# A minibinder for a Ditrysia endonuclease-reverse transcriptase

The target is an endonuclease-reverse transcriptase from Ditrysia, possibly a single domain of it. Its site combines isoleucine-rich strands with helices and loops rich in lysine.

Target sequence: MQKQTAELTNTIMDKIEEKLKPIVEENNILKLKIKNLENKVELLERDKKSNNIIIHGLHEEETSKLQLLKNVKKRILDELHIRIETVEINKIHRTGHSKKGDKPRPILISLVSGLKKREIIKNKKKLKE

Starting 63-residue binder: MSLEELFEEALEELPEFETEDEEEQEEFLKEFFKRIYPDISEEEAEKLYKMFKRKFGPRPIVL

Predicted complex (target, then binder):
Amino acid sequence: MQKQTAELTNTIMDKIEEKLKPIVEENNILKLKIKNLENKVELLERDKKSNNIIIHGLHEEETSKLQLLKNVKKRILDELHIRIETVEINKIHRTGHSKKGDKPRPILISLVSGLKKREIIKNKKKLKE
Amino acid sequence: MSLEELFEEALEELPEFETEDEEEQEEFLKEFFKRIYPDISEEEAEKLYKMFKRKFGPRPIVL
């Protein structure tokens, strides 16, 4: 009685394992593909975001994106003595959610060229001297 | 508060830095997050830094 039941249970478990094995193998393969794709996405995101700068502490007085651009260009010219042309900016916007405090939200600026970014860094360091 | 809410609130206090050394930025930002939120764990500070990096890229400068 118990021996016959144990044998049936083993046969059922073997059959279940046989059917599960290819599913588990495919699941593992898909997990590896997902990880590889996630790594590729991260590398592409890093490259896309490699020329970003952040402006902090510029009051939110702009009424349009054009005014934001003008205000940022003026601040960088006044403080760093660097002229930035519109064509050198890939995108510009305020970041963060709706304003809760009295402090301005930072501005993300994506530059077209890493050379302009390094010029900004160099001039910032010189002015500290 | 959630980590997302803490992150968004921290953006108002973001310090200046001009280095492009990613390791220096990571340490600087983790110390910044722990300074304004003294009760967070090292793991939570690590998550906040990763949120910053994902939003702004690996080596932004802050002016």
């Amino acid at each position: 009685m118990q021996k016959q039941t144990a044998e049936l249970t083993n046969t059922i478990m073997d059959k279940i394992e046989e059917k599960l094995k290819p599913i588990v193998e495919e699941n593992n393969i898909l997990k590896l593909k997902i990880k590889n794709l996630e790594n590729k996405v991260e590398l592409l995101e890093r490259d896309k975001k490699s020329n970003n700068i952040i402006i902090h502490g510029l009051h939110e007085e702009e009424t349009s994106k054009l005014q934001l651009l003008k205000n940022v260009k003026k601040r960088i010219l006044d403080e760093l003595h660097i002229r930035i042309e519109t064509v050198e900016i890939n995108k510009i916007h305020r970041t963060g959610h709706s304003k809760k405090g009295d402090k301005p939200r930072p501005i993300l600026i994506s530059l077209v060229s890493g050379l302009k970014k390094r010029e900004i860094i160099k001039n910032k360091k010189k002015l500290k001297e | 508060m959630s980590l997302e809410e803490l992150f968004e609130e921290a953006l108002e206090e973001l310090p200046e830095f001009e280095t492009e050394d990613e390791e220096e930025q990571e340490e600087f930002l983790k110390e910044f997050f722990k300074r304004i939120y003294p009760d967070i764990s090292e793991e939570e500070a690590e998550k906040l830094y990763k949120m910053f990096k994902r939003k702004f890229g690996p080596r932004p400068i802050v002016l």

Structures and outcomes here are computed, not measured, with each change's effect inferred from a predicted interface. Every trial applies substitutions to the running best, initially the starting binder.

## The binder's helices, loops and terminal strand

Binder Glu13 forms a salt bridge with target Lys103, while binder Gly57 grazes target Lys49 and Asn52. Is E13W/G57Q likely to strengthen binding?

Prediction: No, it probably weakens it greatly, leaving no reliable pose. Losing the charge pair or glycine's flexibility could be responsible.

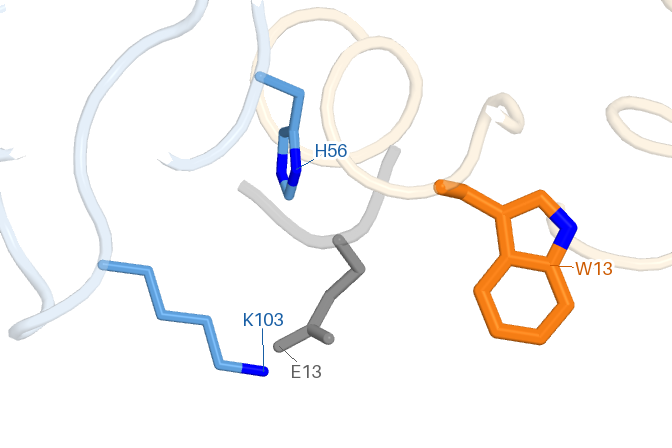
E13W overlaid on the earlier pose, with the old side chain gray, the new orange, and target His56 and Lys103 blue. In every panel, a dashed line is a polar contact in that particular model; the text goes by what most predictions agree on, which may be fewer bonds.

Binder Glu8 hydrogen-bonds to the backbone of target His97; binder Glu46 has no lasting contact. What does E8L/E46K do to affinity?

Prediction: Lowers it, and the binder's placement becomes uncertain. Leucine cannot make that hydrogen bond, and added positive charge may suit this basic site poorly.

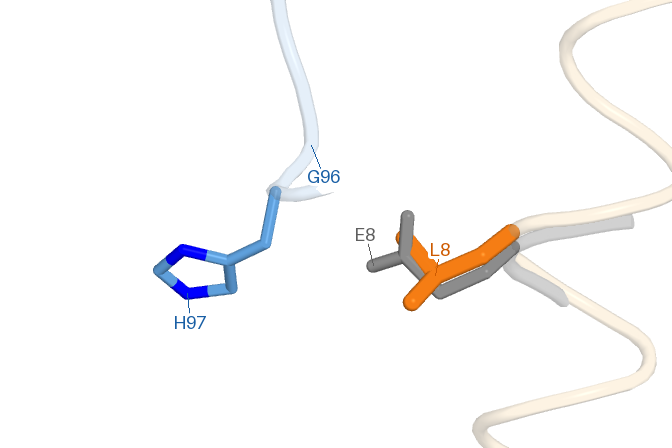
E8L beside target Gly96 and His97.

Binder Glu8 rests against target His97, and binder Leu63 pairs its backbone with target Ile54 and His56. What's the binding outcome of E8I/L63P?

Prediction: A large reduction, without a dependable pose. Proline lacks a backbone amide hydrogen and may break the strand pairing, though losing Glu8 could also matter.

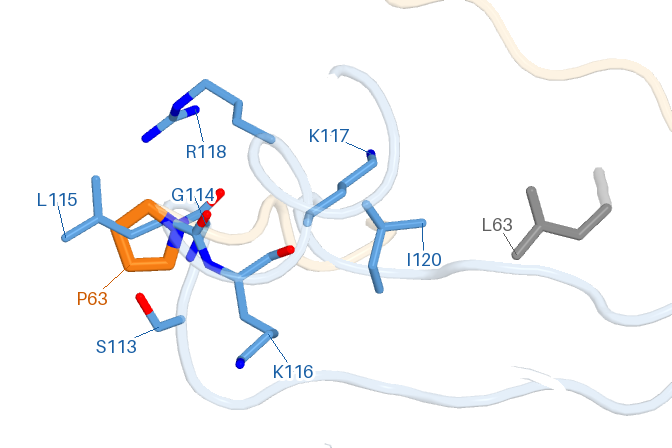
L63P overlaid on the earlier pose, near target Lys117 and Ile120.

Binder Glu18 lies against target Lys124, Lys125 and Lys128; binder Lys55 skims target Thr95. Any binding benefit from E18D/K55R?

Prediction: Yes, a predicted benefit, and this becomes the running best. Binder Asp18 keeps a salt bridge to target Lys128, and binder Arg55 hydrogen-bonds to target Thr95. That bond may help, but neither substitution is tested alone.

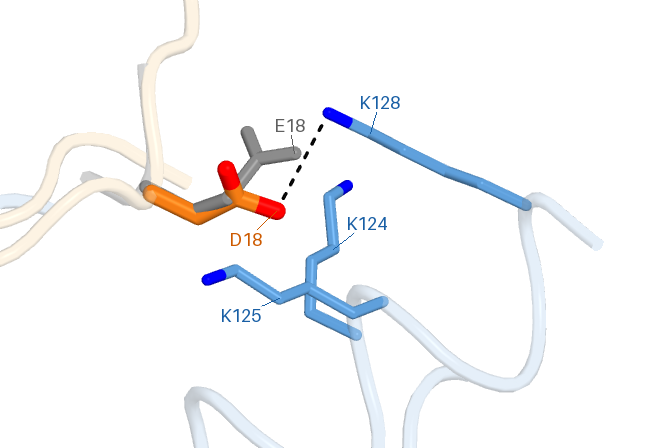
E18D among target Lys124, Lys125 and Lys128.

In the binder's first helix, Glu8 meets target His97 and Leu11 meets target Pro106. Is E8R/L11Y likely to make the binder stickier?

Prediction: No, likely far less sticky, with no credible pose. Arginine reverses a charge facing a basic loop, and tyrosine may crowd leucine's space.

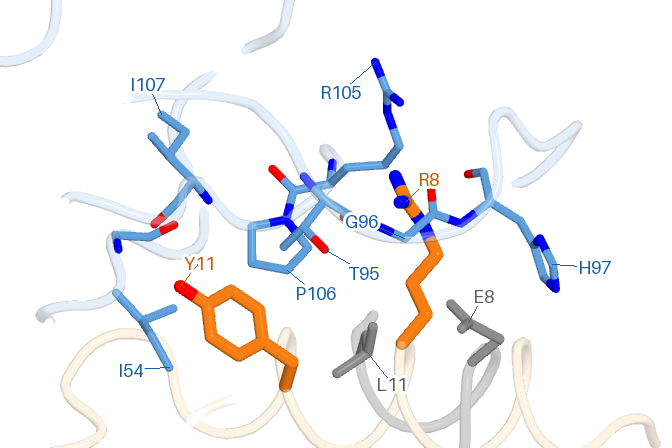
E8R/L11Y overlaid on the earlier pose, near target His97 and Pro106.

Binder Leu11 touches target Pro106, and binder Asp18 pairs with target Lys128. Does L11K/D18N affect binding?

Prediction: It seems to: binding weakens sharply, and no trustworthy pose emerges. Putting a charge into leucine's nonpolar contact is one plausible cause.

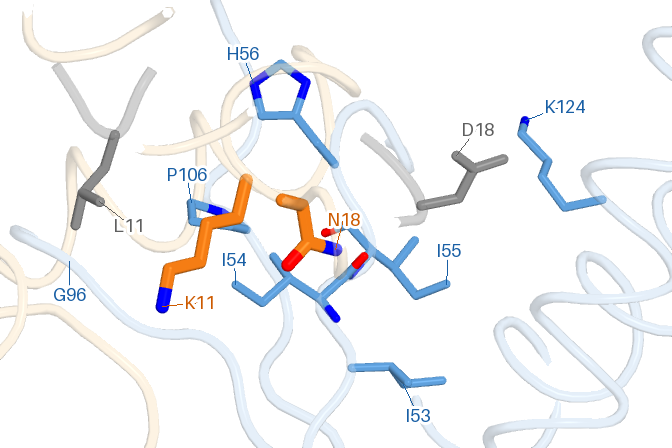
L11K/D18N overlaid on the earlier pose, with target Pro106 and Lys124.

The backbone of binder Glu12 hydrogen-bonds to target His56, while binder Glu13 pairs with target Lys103. Is E12N/E13Y likely to strengthen binding?

Prediction: No, it probably weakens it severely, leaving the pose unresolved. Removing two acids may cost attraction to the target's lysine-rich loop.

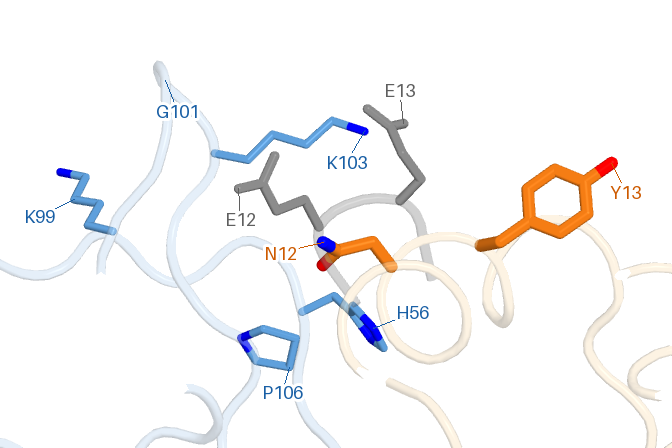
E12N/E13Y near target His56 and Lys103.

Binder Gly57 brushes target Lys49. Binder Arg59 sits near the like charge of target Arg46 and bonds through its backbone to target Lys117. What does G57E/R59D do to affinity?

Prediction: Lowers it greatly, with no reliable pose despite removing an apparent repulsion. Both trials replacing Gly57 fare badly, suggesting this loop needs glycine's backbone freedom.

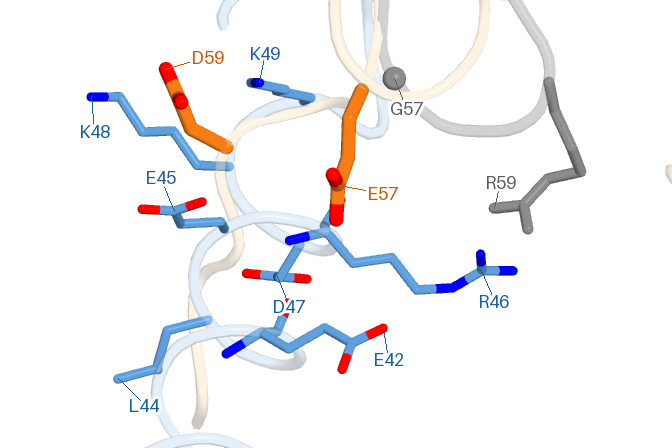
G57E/R59D overlaid on the earlier pose, near target Arg46 and Lys49.

## The target's strands and surrounding lysines

Binder Glu42 has no stable contact, whereas binder Leu63 nestles against target Ile55, Ile120 and Lys124. What's the binding outcome of E42D/L63I?

Prediction: No meaningful shift, so neither substitution is kept. Binder Ile63 loses target Ile120 but preserves the strand pairing, which may explain the tolerance.

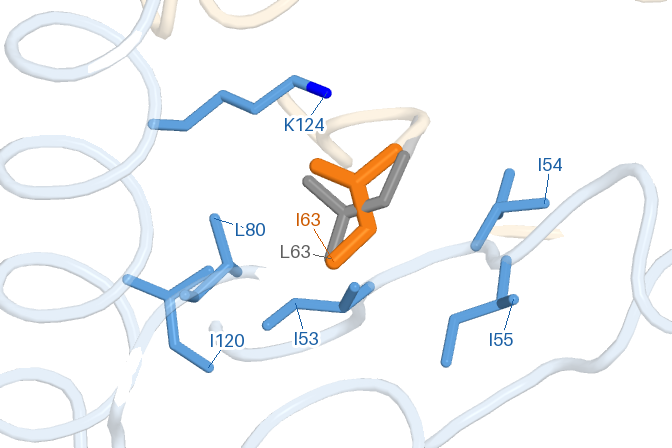
L63I near target Ile55, Ile120 and Lys124.

Binder Arg55 hydrogen-bonds to target Thr95, and binder Phe56 covers target Ile54, Thr95 and Leu108. Any binding benefit from R55S/F56M?

Prediction: None. It's a liability. Binder Ser55 loses the hydrogen bond, and binder Met56 no longer presses against target Leu108. These losses apparently outweigh contacts gained elsewhere.

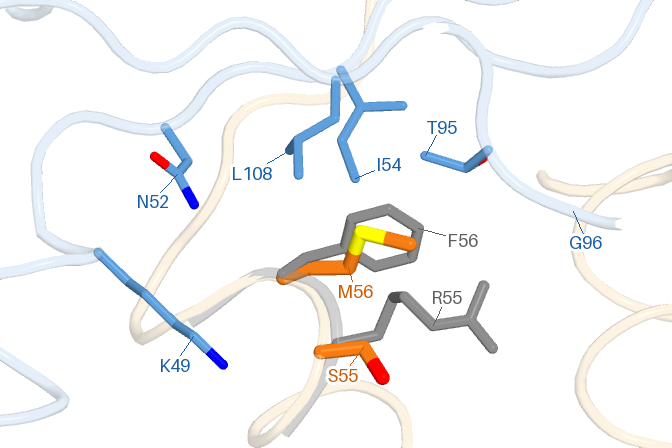
R55S/F56M beside target Ile54, Thr95 and Leu108.

Binder Glu12 bonds through its backbone to target His56; binder Asp18 forms a salt bridge with target Lys128. Is E12P/D18V likely to make the binder stickier?

Prediction: Yes, likely stickier, and both substitutions carry forward. Binder Pro12 meets target Lys103, binder Val18 touches target Lys124 and Lys125, and binder Glu16 takes over the bridge to target Lys128. Nonpolar groups may suit the lysines' hydrocarbon stems, though the credit cannot be divided.

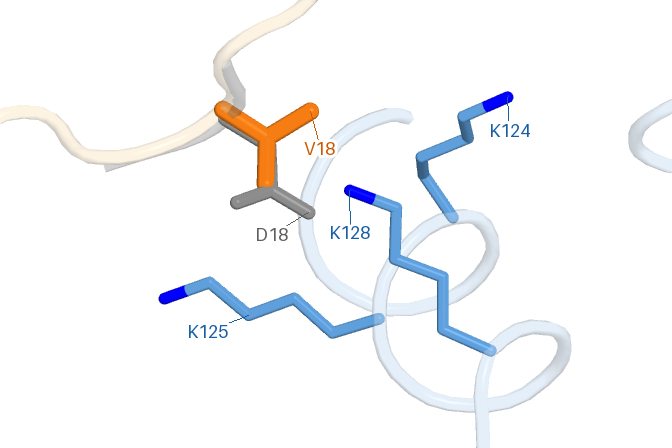
D18V beside target Lys124, Lys125 and Lys128.

Binder Glu8 touches target His97. Binder Ile61 contacts target Ile53 and Ile121 while pairing with the backbone of target Ile54. Does E8Y/I61K affect binding?

Prediction: It seems to: binding weakens drastically, with no convincing pose. Lysine among isoleucines is probably costly, and replacing Glu8 may add to the damage.

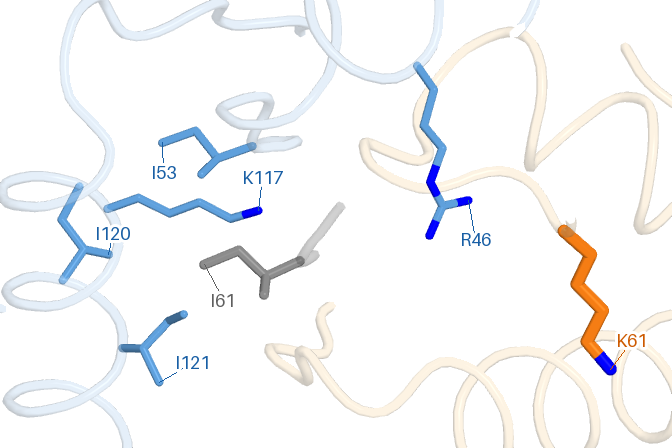
I61K overlaid on the earlier pose, near target Ile53 and Ile121.

Binder Glu16 bridges target Lys124 and Lys128, and binder Val62 rests on target Ile54 and His56. Is E16Y/V62Y likely to strengthen binding?

Prediction: No, it probably weakens it greatly, and placement becomes uncertain. Tyrosine cannot replace the salt bridges and may be too bulky on the strand.

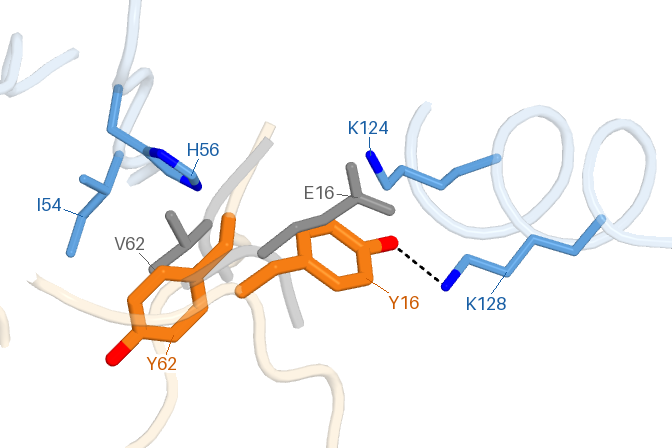
E16Y/V62Y with target Ile54, His56, Lys124 and Lys128.

## The target's long loop and the binder's tail

Binder Pro12 leans on target Lys103, and binder Arg55 bonds to target Thr95. What does P12A/R55K do to affinity?

Prediction: Nothing meaningful, so the running best stands. Binder Ala12 makes only glancing contact, but binder Lys55 keeps the hydrogen bond, and new contacts along the first helix may compensate.

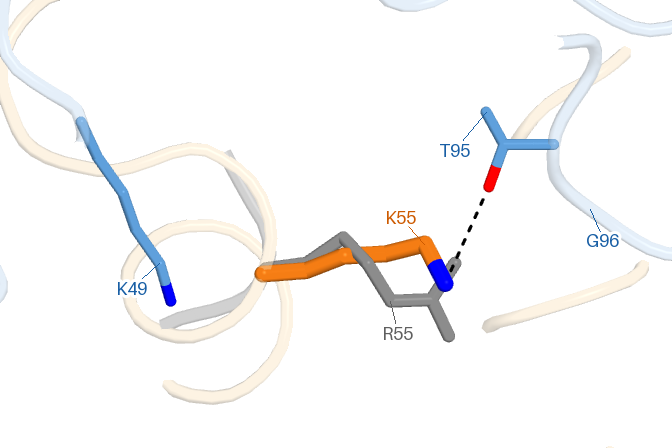
R55K near target Lys49, Thr95 and Gly96.

Binder Pro60 grazes target Asn52, Ile54 and Lys117; binder Leu63 contacts target Ile55, Ile120 and Lys124. What's the binding outcome of P60A/L63I?

Prediction: An improvement, giving a new running best. Binder Ala60 remains peripheral, while binder Ile63 trades target Ile120 for target Ile53. The earlier neutral trial containing L63I hints at a role for alanine, but the background differs and the contacts do not clearly explain the gain.

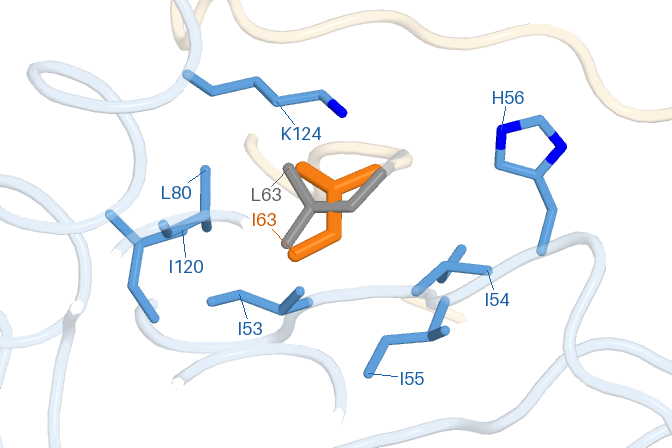
L63I among target Ile53, Ile55 and Lys124.

Binder Pro58 touches target Arg46, and binder Ile63 lies against target Ile53, Ile55 and Lys124. Any binding benefit from P58T/I63G?

Prediction: None. It's a major liability, leaving no dependable pose. Glycine removes a hydrophobic side chain, and both substitutions may loosen the tail.

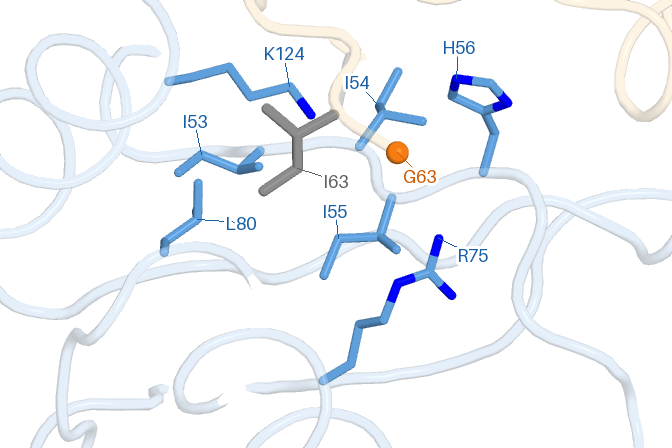
I63G near target Ile53, Ile55 and Lys124.

Binder Pro12 still meets target Lys103, and binder Arg55 still bonds to target Thr95. Is P12S/R55K likely to make the binder stickier?

Prediction: No, likely unchanged, and neither is kept. Binder Ser12 only brushes the target's loop, but binder Lys55 retains the bond, and added contacts from binder Glu8 and Leu11 may offset the loss.

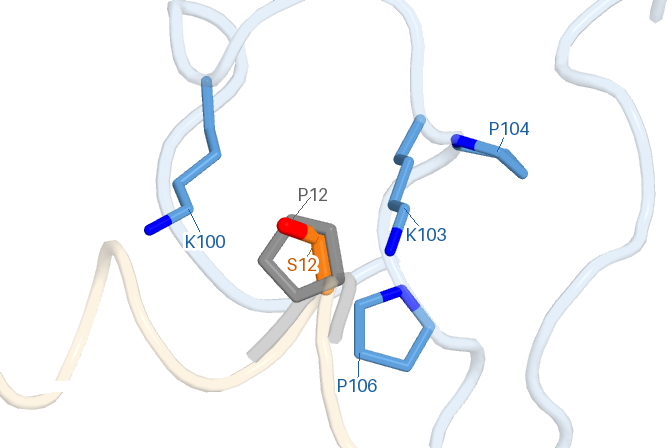
P12S near target Lys103, Pro104 and Pro106.

## The whole interface

The overall best carries E12P/E18V/K55R/P60A/L63I and is predicted to bind far better than the start, with a confidently modelled interface.

Final sequence: MSLEELFEEALPELPEFVTEDEEEQEEFLKEFFKRIYPDISEEEAEKLYKMFKRRFGPRAIVI

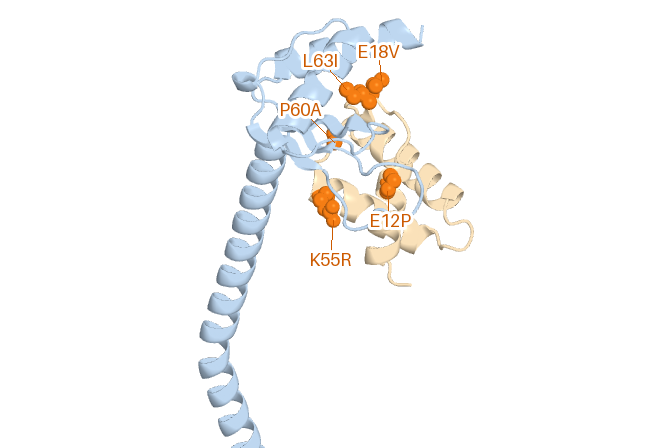
The final complex, with the target pale blue, the binder pale orange, and side chains differing from the start as orange spheres.

Because substitutions come in pairs, preferences at single positions remain inferences. The predictions favor a hydrophobic binder strand, Ile61, Val62 and Ile63 or Leu63, paired with target Ile54 and His56. Nearby, they favor binder Phe56 against target Leu108, arginine or lysine at binder position 55 to reach target Thr95, and glycine at 57.

Around this core, they favor binder Leu11 on target Pro106 and acids at binder positions 8, 13 and 16, facing target His97, Lys103, and Lys124 with Lys128, respectively. Binder positions 12, 18 and 60 accept small nonpolar residues. The predictions disfavor replacing those three acids with bulky residues, putting lysine at binder position 11 or 61, and ending the strand with proline or glycine.